# Substitutions in a minibinder against an Actinomycetota antitoxin

The target is an antitoxin from Actinomycetota.

Target sequence: MSTLPLADARAQLSKLVTEAENTHERFEITRKGHRVAVLLGADDYDALCETIAVLSDAELLRSHAEGIRAVEAGDVVDADELAQMMRQSNRLRQPD

Starting binder: SNFKKVRVLDAKNLKDTAPAILTVTDEDGNKIIIPAVVGPKGLSKKQLEKIILDLAKIERAADPKVKSVRARVLNEKTGKIKGVTVTLN

Computed backbone of the complex, before any changes:
Amino acid sequence: MSTLPLADARAQLSKLVTEAENTHERFEITRKGHRVAVLLGADDYDALCETIAVLSDAELLRSHAEGIRAVEAGDVVDADELAQMMRQSNRLRQPD
Amino acid sequence: SNFKKVRVLDAKNLKDTAPAILTVTDEDGNKIIIPAVVGPKGLSKKQLEKIILDLAKIERAADPKVKSVRARVLNEKTGKIKGVTVTLN
Repeated sequence: MSTLPLADARAQLSKLVTEAENTHERFEITRKGHRVAVLLGADDYDALCETIAVLSDAELLRSHAEGIRAVEAGDVVDADELAQMMRQSNRLRQPD
Repeated sequence: SNFKKVRVLDAKNLKDTAPAILTVTDEDGNKIIIPAVVGPKGLSKKQLEKIILDLAKIERAADPKVKSVRARVLNEKTGKIKGVTVTLN
């Protein structure tokens, strides 16, 4: 993460946006020596929010862990098998 | 519940896949969360959208109320999660 004063960030904004997009670097912006903002690319912001969503939701976190185990165990099915499995399971229509 | 495994999306080689989470949402807001893997690793957002569109069509064929599918794909190298959503008309 690079650090620069607010005035310099304002003067260089277009350059910083391009660098954030291309290099995934974050920029810490200071005012009077205090950290007041962070500039990052929109895709990196979205990735951060997605990561938080997964970590904050037990079902998503469990599903993530299951995906990792499935790869390691070879316990996987392709798109045709998935379609068949979804039809047989009726998952979206079953009440809990 | 019949919620279970698991999906391989577009992969020939299980060692060249990224872990993912699929969320299938219907018109009423009901959700199923399905663990998955997507191959090959390093697919762009646009490539992922194409793969997820194909999956969404399969899901709607099985359940006509399906509205959308969201895939959250982990980049194991960076720890970042890339999300793409496909909504069906």

Every structure and binding outcome here is a computer prediction rather than a measurement.

## Candidate 1: I58K

Q: How is I58K expected to compare with the starting binder?

A: Predicted binding is comparable, so the start is retained. Lys58, in the binder's helix, forms a salt bridge with target Asp80. The start has no reliably modelled pose, so we cannot tell what Ile58 contributes there.

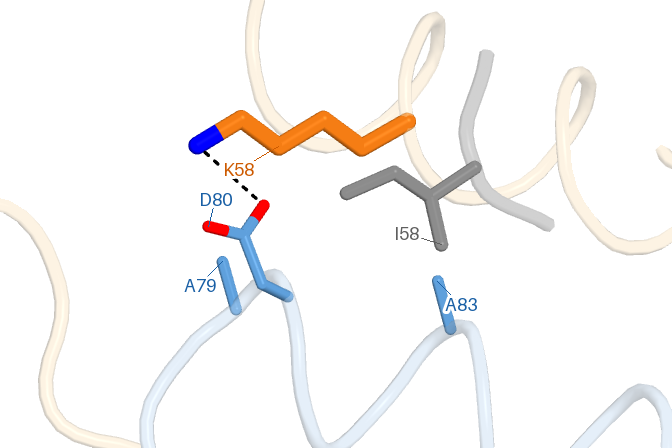
I58K beside target Ala79, Asp80 and Ala83, with the old side chain gray, the new one orange and target residues blue. Each close-up shows one of several predicted models, with close polar atoms joined by dashes; the text counts only contacts that most of the models share.

## Candidate 2: P35R and R70S

Q: Would P35R with R70S compromise the binder's hold?

A: Yes, the predicted hold is weaker than the start's, and both are dropped. They lie in the binder's third and fourth strands, but neither design docks convincingly, and their effects cannot be separated.

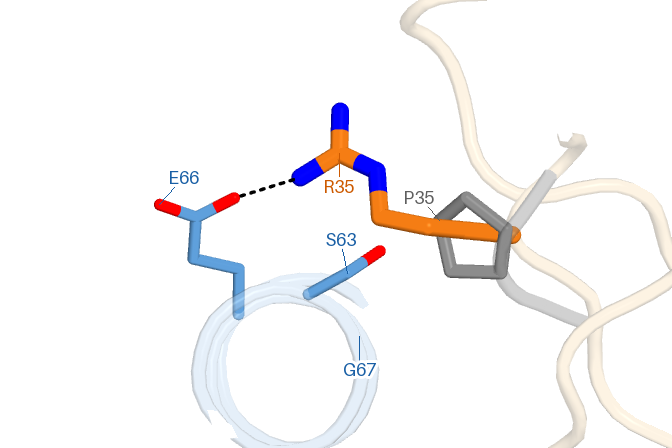
P35R near target Ser63, Glu66 and Gly67.

## Candidate 3: V6A

Q: Does binding go down after V6A?

A: No, computed binding stays about level, and we keep the start. Shortening this loop side chain leaves the binder's placement uncertain.

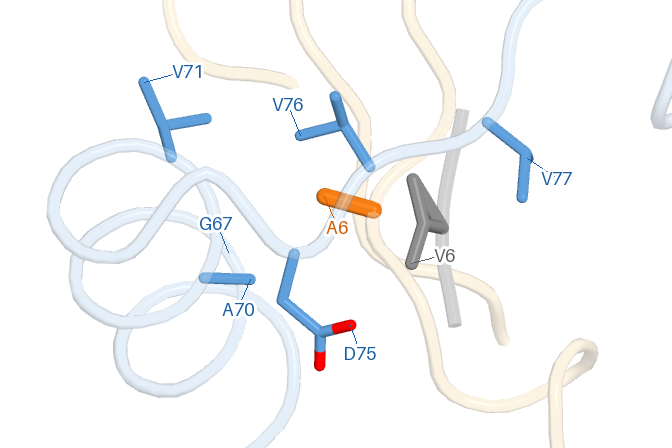
V6A near target Ala70, Asp75 and Val77.

## Candidate 4: I21E

Q: Could I21E give a tighter hold?

A: No, a looser hold is predicted, so the start stands. A charge in the binder's second strand may disturb nonpolar packing, though there are no dependable contacts to confirm this.

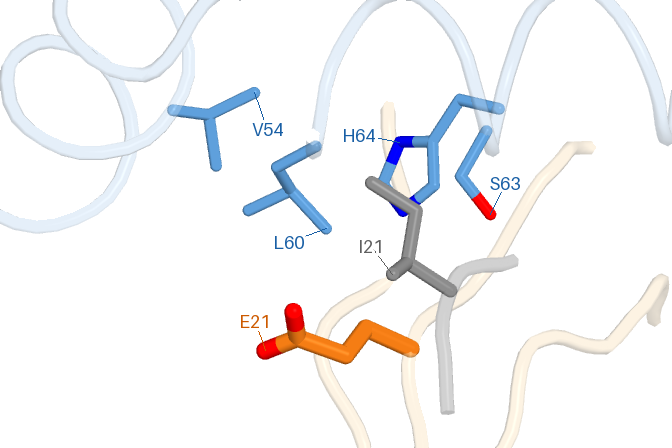
I21E near target Val54, Leu60 and His64.

## Candidate 5: K80L

Q: What should we expect of K80L relative to the start?

A: Predicted binding improves greatly, making this the best design so far. The binder now takes a definite pose, with Leu80 in its fifth strand against target Ala47, Leu48 and Thr51. This largely nonpolar helical patch probably suits leucine better than charged lysine.

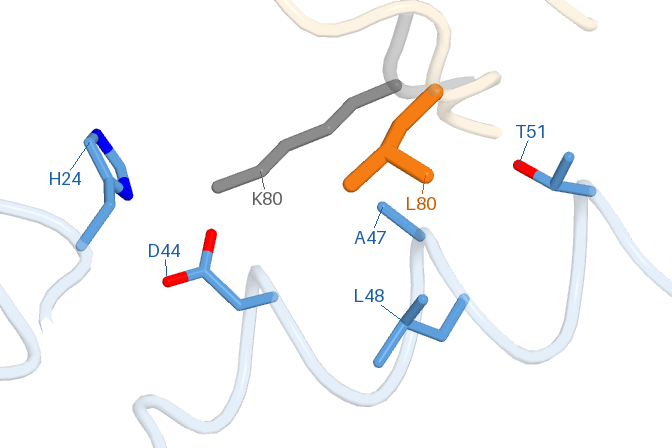
K80L beside target Ala47, Leu48 and Thr51.

## Candidate 6: R7V

Q: Is R7V likely to weaken the K80L design's grip?

A: No, the modelled grip is similar, and the substitution is left out. Either side chain, in the binder's first strand, touches target Leu82. The pose shifts: binder Val6 takes over from Pro19 at target Gly67 and Val71 and gains a backbone hydrogen bond with Asp75, while binder Leu14 leaves target Val76. These exchanges may cancel.

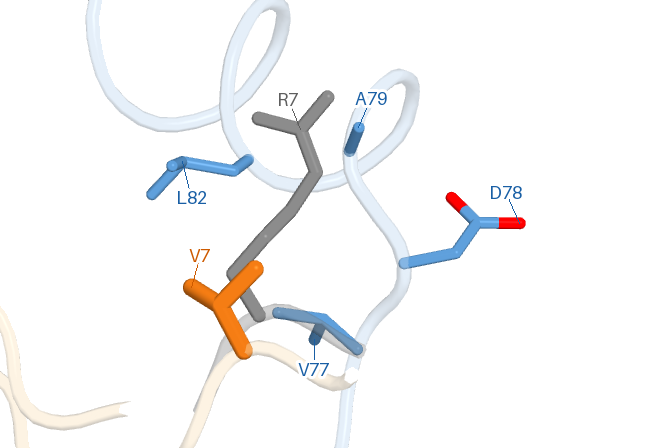
R7V near target Val77 and Leu82.

## Candidate 7: I32L

Q: Does binding fall with I32L?

A: No, it is predicted to stay about level, and Ile32 is kept. From the binder's third strand, Ile32 rests against target Arg93, whereas Leu32 finds no lasting partner. That contact seems to matter little here.

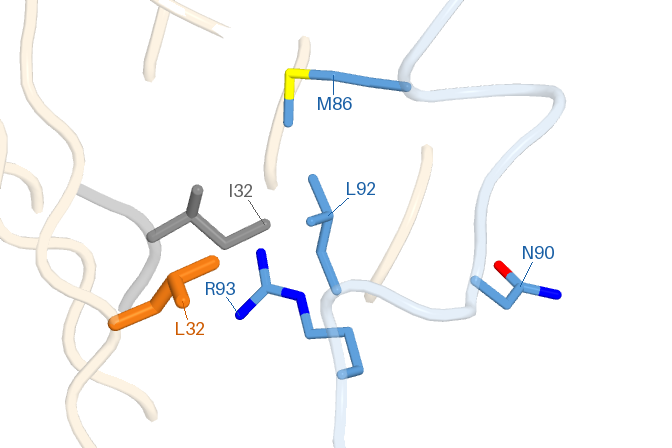
I32L near target Met86, Leu92 and Arg93.

## Candidate 8: V6A and R72H

Q: Could V6A and R72H together tighten the hold?

A: No, the computed hold loosens, and the pair is dropped. Arg72, in the binder's fourth strand, lies against target Glu50 and Leu60 and forms a salt bridge with Glu50. His72 instead hydrogen-bonds to Glu50 and touches target Val54. Binder Ala6 keeps its backbone bond to target Val77 but loses Ala70, and the pose shifts. The lost salt bridge is a plausible cause, though this pair cannot isolate it.

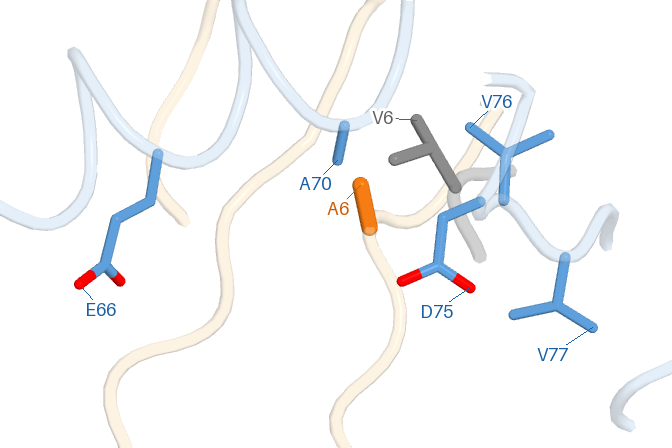
V6A near target Ala70, Val76 and Val77.

## Candidate 9: R72I

Q: How should R72I compare with the best design so far?

A: Predicted binding is severely impaired, so Arg72 stays. Isoleucine cannot form a salt bridge with target Glu50, and the binder no longer has a clear placement. A nonpolar side chain appears insufficient here.

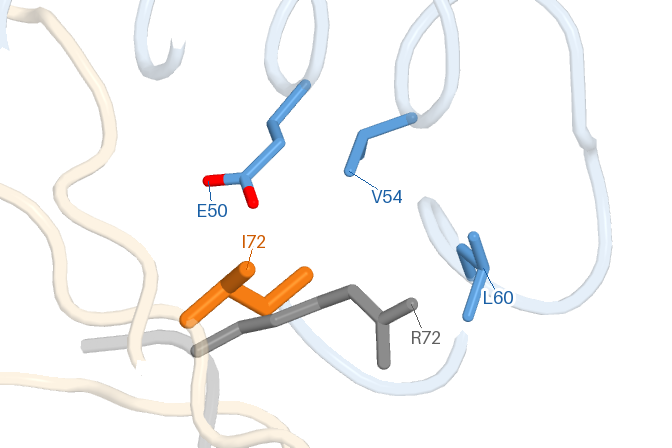
R72I near target Glu50, Val54 and Leu60.

## Candidate 10: K4L

Q: Would K4L undermine the hold?

A: Yes, a weaker hold is expected, and it is set aside. Lys4, in a binder loop, only grazes target Asp75, and Leu4 has no persistent contact, which explains little. The accompanying shift may matter more: binder Leu14 and Pro19 lose target Val76, Gly67 and Val71, although binder Pro35 and Ala62 gain contacts.

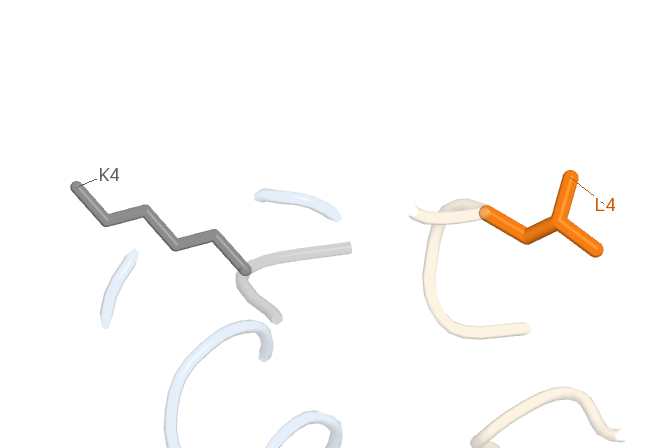
K4L, with the old binder laid onto the new pose and no target residue close enough to draw.

## Candidate 11: L74K

Q: After L74K, does binding go down?

A: Yes, predicted binding drops, so Leu74 remains. From the binder's fourth strand, it nestles against target His64 and Ile68. Lys74 holds neither, and the pose shifts, suggesting that this helical surface prefers a hydrophobic partner.

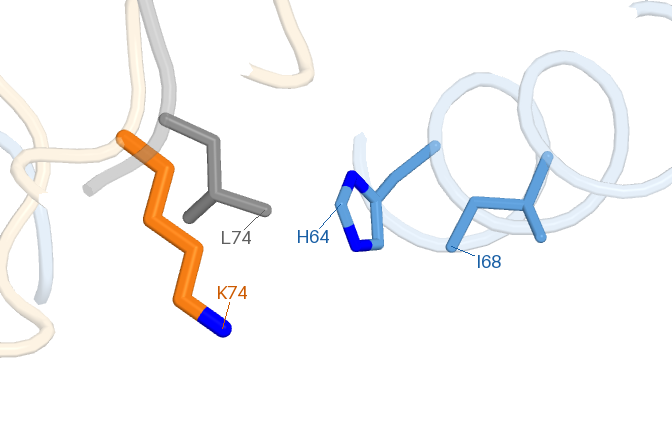
L74K beside target His64 and Ile68.

## Candidate 12: R72E

Q: Might R72E give a firmer grip?

A: No, the modelled grip is far looser, and K80L alone remains the best design so far. No reliable pose survives. Glutamate probably repels target Glu50, which binder Arg72 attracts. Histidine, isoleucine and glutamate all lack arginine's reach and dependable positive charge.

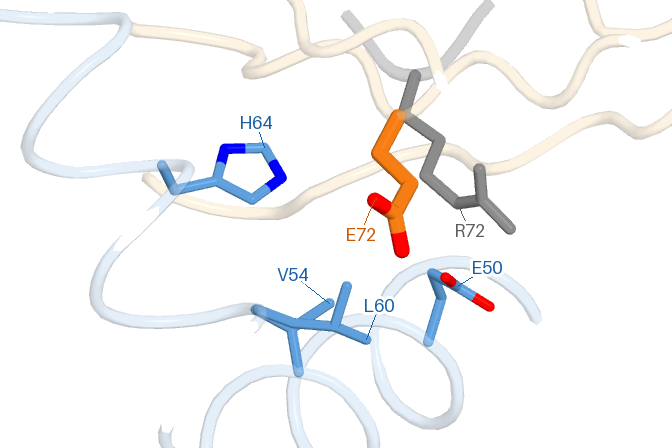
R72E near target Glu50, Val54 and Leu60.

## Candidate 13: V6A and I81W

Q: What is the expected effect of V6A with I81W?

A: Predicted binding improves greatly, and both join K80L. Trp81, in the binder's fifth strand, keeps isoleucine's contacts with target Glu50, Thr51, Val54 and His64, including the backbone hydrogen bond to Thr51. Its larger ring may fill this site better.

Binder Ala6 gives up target Ala70 but pairs its backbone with Asp75 as well as Val77. The pose shifts, bringing binder Val8, Pro19 and Pro35 against target Asp78, His64 and Gly67, respectively. V6A alone changes little in the starting binder, but neither substitution is tested singly alongside K80L, so the credit belongs to the pair.

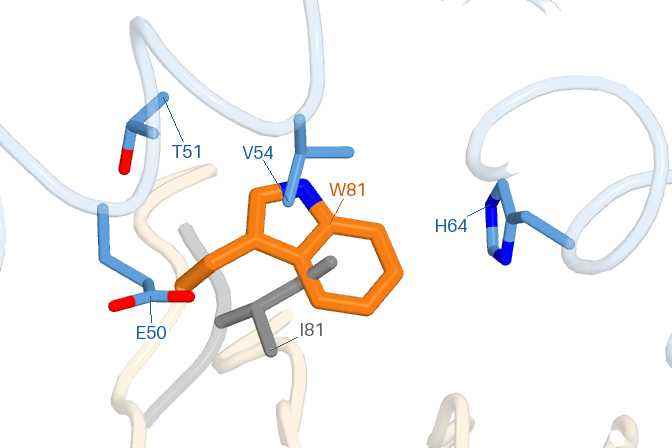
I81W among target Glu50, Thr51, Val54 and His64.

## Candidate 14: D63E

Q: Would D63E compromise this new design's hold?

A: Probably not: the computed hold is similar, and Asp63 stays. Neither acidic side chain in this binder loop steadily engages the target. Binder Val37 loses target Val71 at little apparent cost.

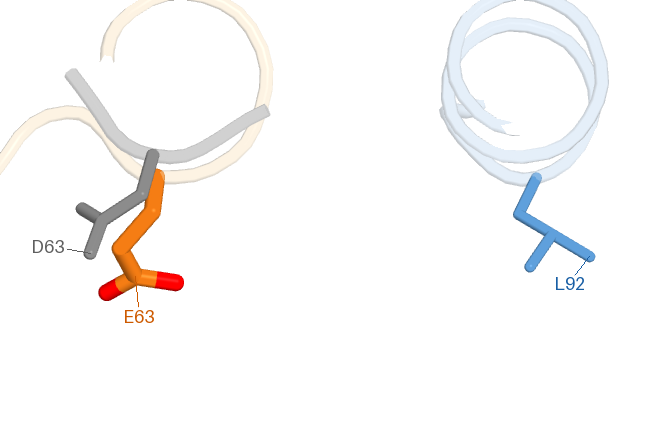
D63E near target Leu92.

## Candidate 15: R7V

Q: Does binding decline when R7V joins V6A, K80L and I81W?

A: No, predicted binding rises, and R7V is carried forward. Binder Val7 touches target Leu82, as Arg7 does. Nearby, binder Phe3 gains target Leu82 and Met85, and binder Lys4 gains a backbone hydrogen bond to target Arg69, while binder Val8, Ile58 and Ala62 lose contacts. Since R7V is about neutral with K80L alone, its benefit seems to depend on how the neighboring segment sits.

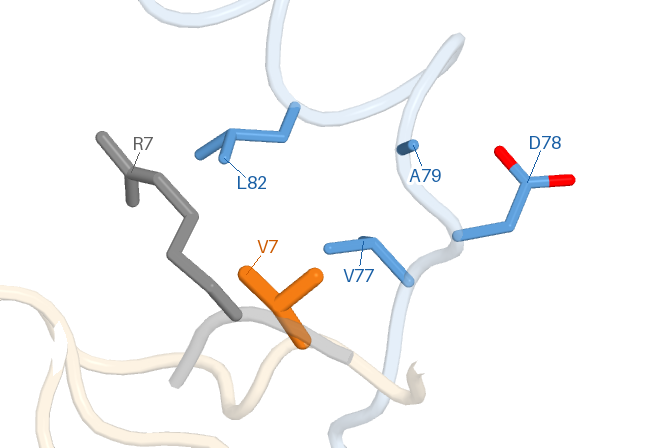
R7V near target Asp78, Ala79 and Leu82.

## Candidate 16: I58R

Q: Could I58R tighten the hold of the best design so far?

A: No, the predicted hold stays similar, so Ile58 is retained. In the binder's helix, it contacts target Ala79 and Asp80. Arg58 keeps Ala79 and forms a salt bridge with Asp80, while binder Glu59 loses its hydrogen bond to the backbone of target Ala83. As with lysine, the charge pair brings no evident gain.

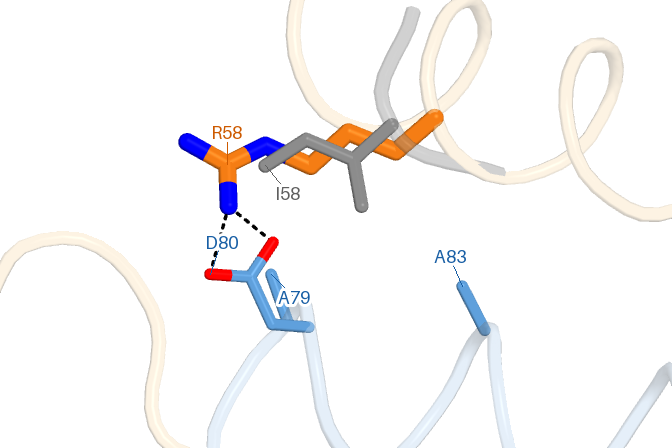
I58R beside target Ala79, Asp80 and Ala83.

## The resulting design

Candidate 15 is the overall best, carrying V6A, R7V, K80L and I81W. It has a confidently modelled interface and far better predicted binding than the start.

Final sequence: SNFKKAVVLDAKNLKDTAPAILTVTDEDGNKIIIPAVVGPKGLSKKQLEKIILDLAKIERAADPKVKSVRARVLNEKTGLWKGVTVTLN

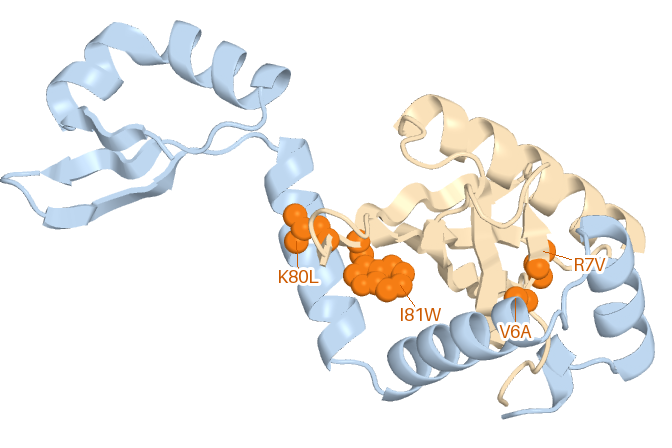
The final complex, with the target pale blue, the binder pale orange and the side chains changed from the start as orange spheres.

## What this target wants from a binder

The predictions favor hydrophobic side chains against the target's helices: binder Leu80 at target Ala47 and Thr51, and binder Trp81, introduced alongside Ala6, at target Val54 and His64. They also favor a long, positive side chain, binder Arg72, opposite target Glu50.

Along the target's loop, they favor backbone pairing by binder Ala6 and Val8 with target Val77. Nonpolar binder Val7 and Phe3 cover target Leu82 nearby, though valine helps only with the other substitutions in place.

They disfavor replacing binder Arg72, putting leucine at Lys4, combining P35R with R70S, and introducing the tested charges at Ile21 or Leu74, although Leu74 has no steady contact in the final pose. A new salt bridge need not improve predicted binding, as binder position 58 shows.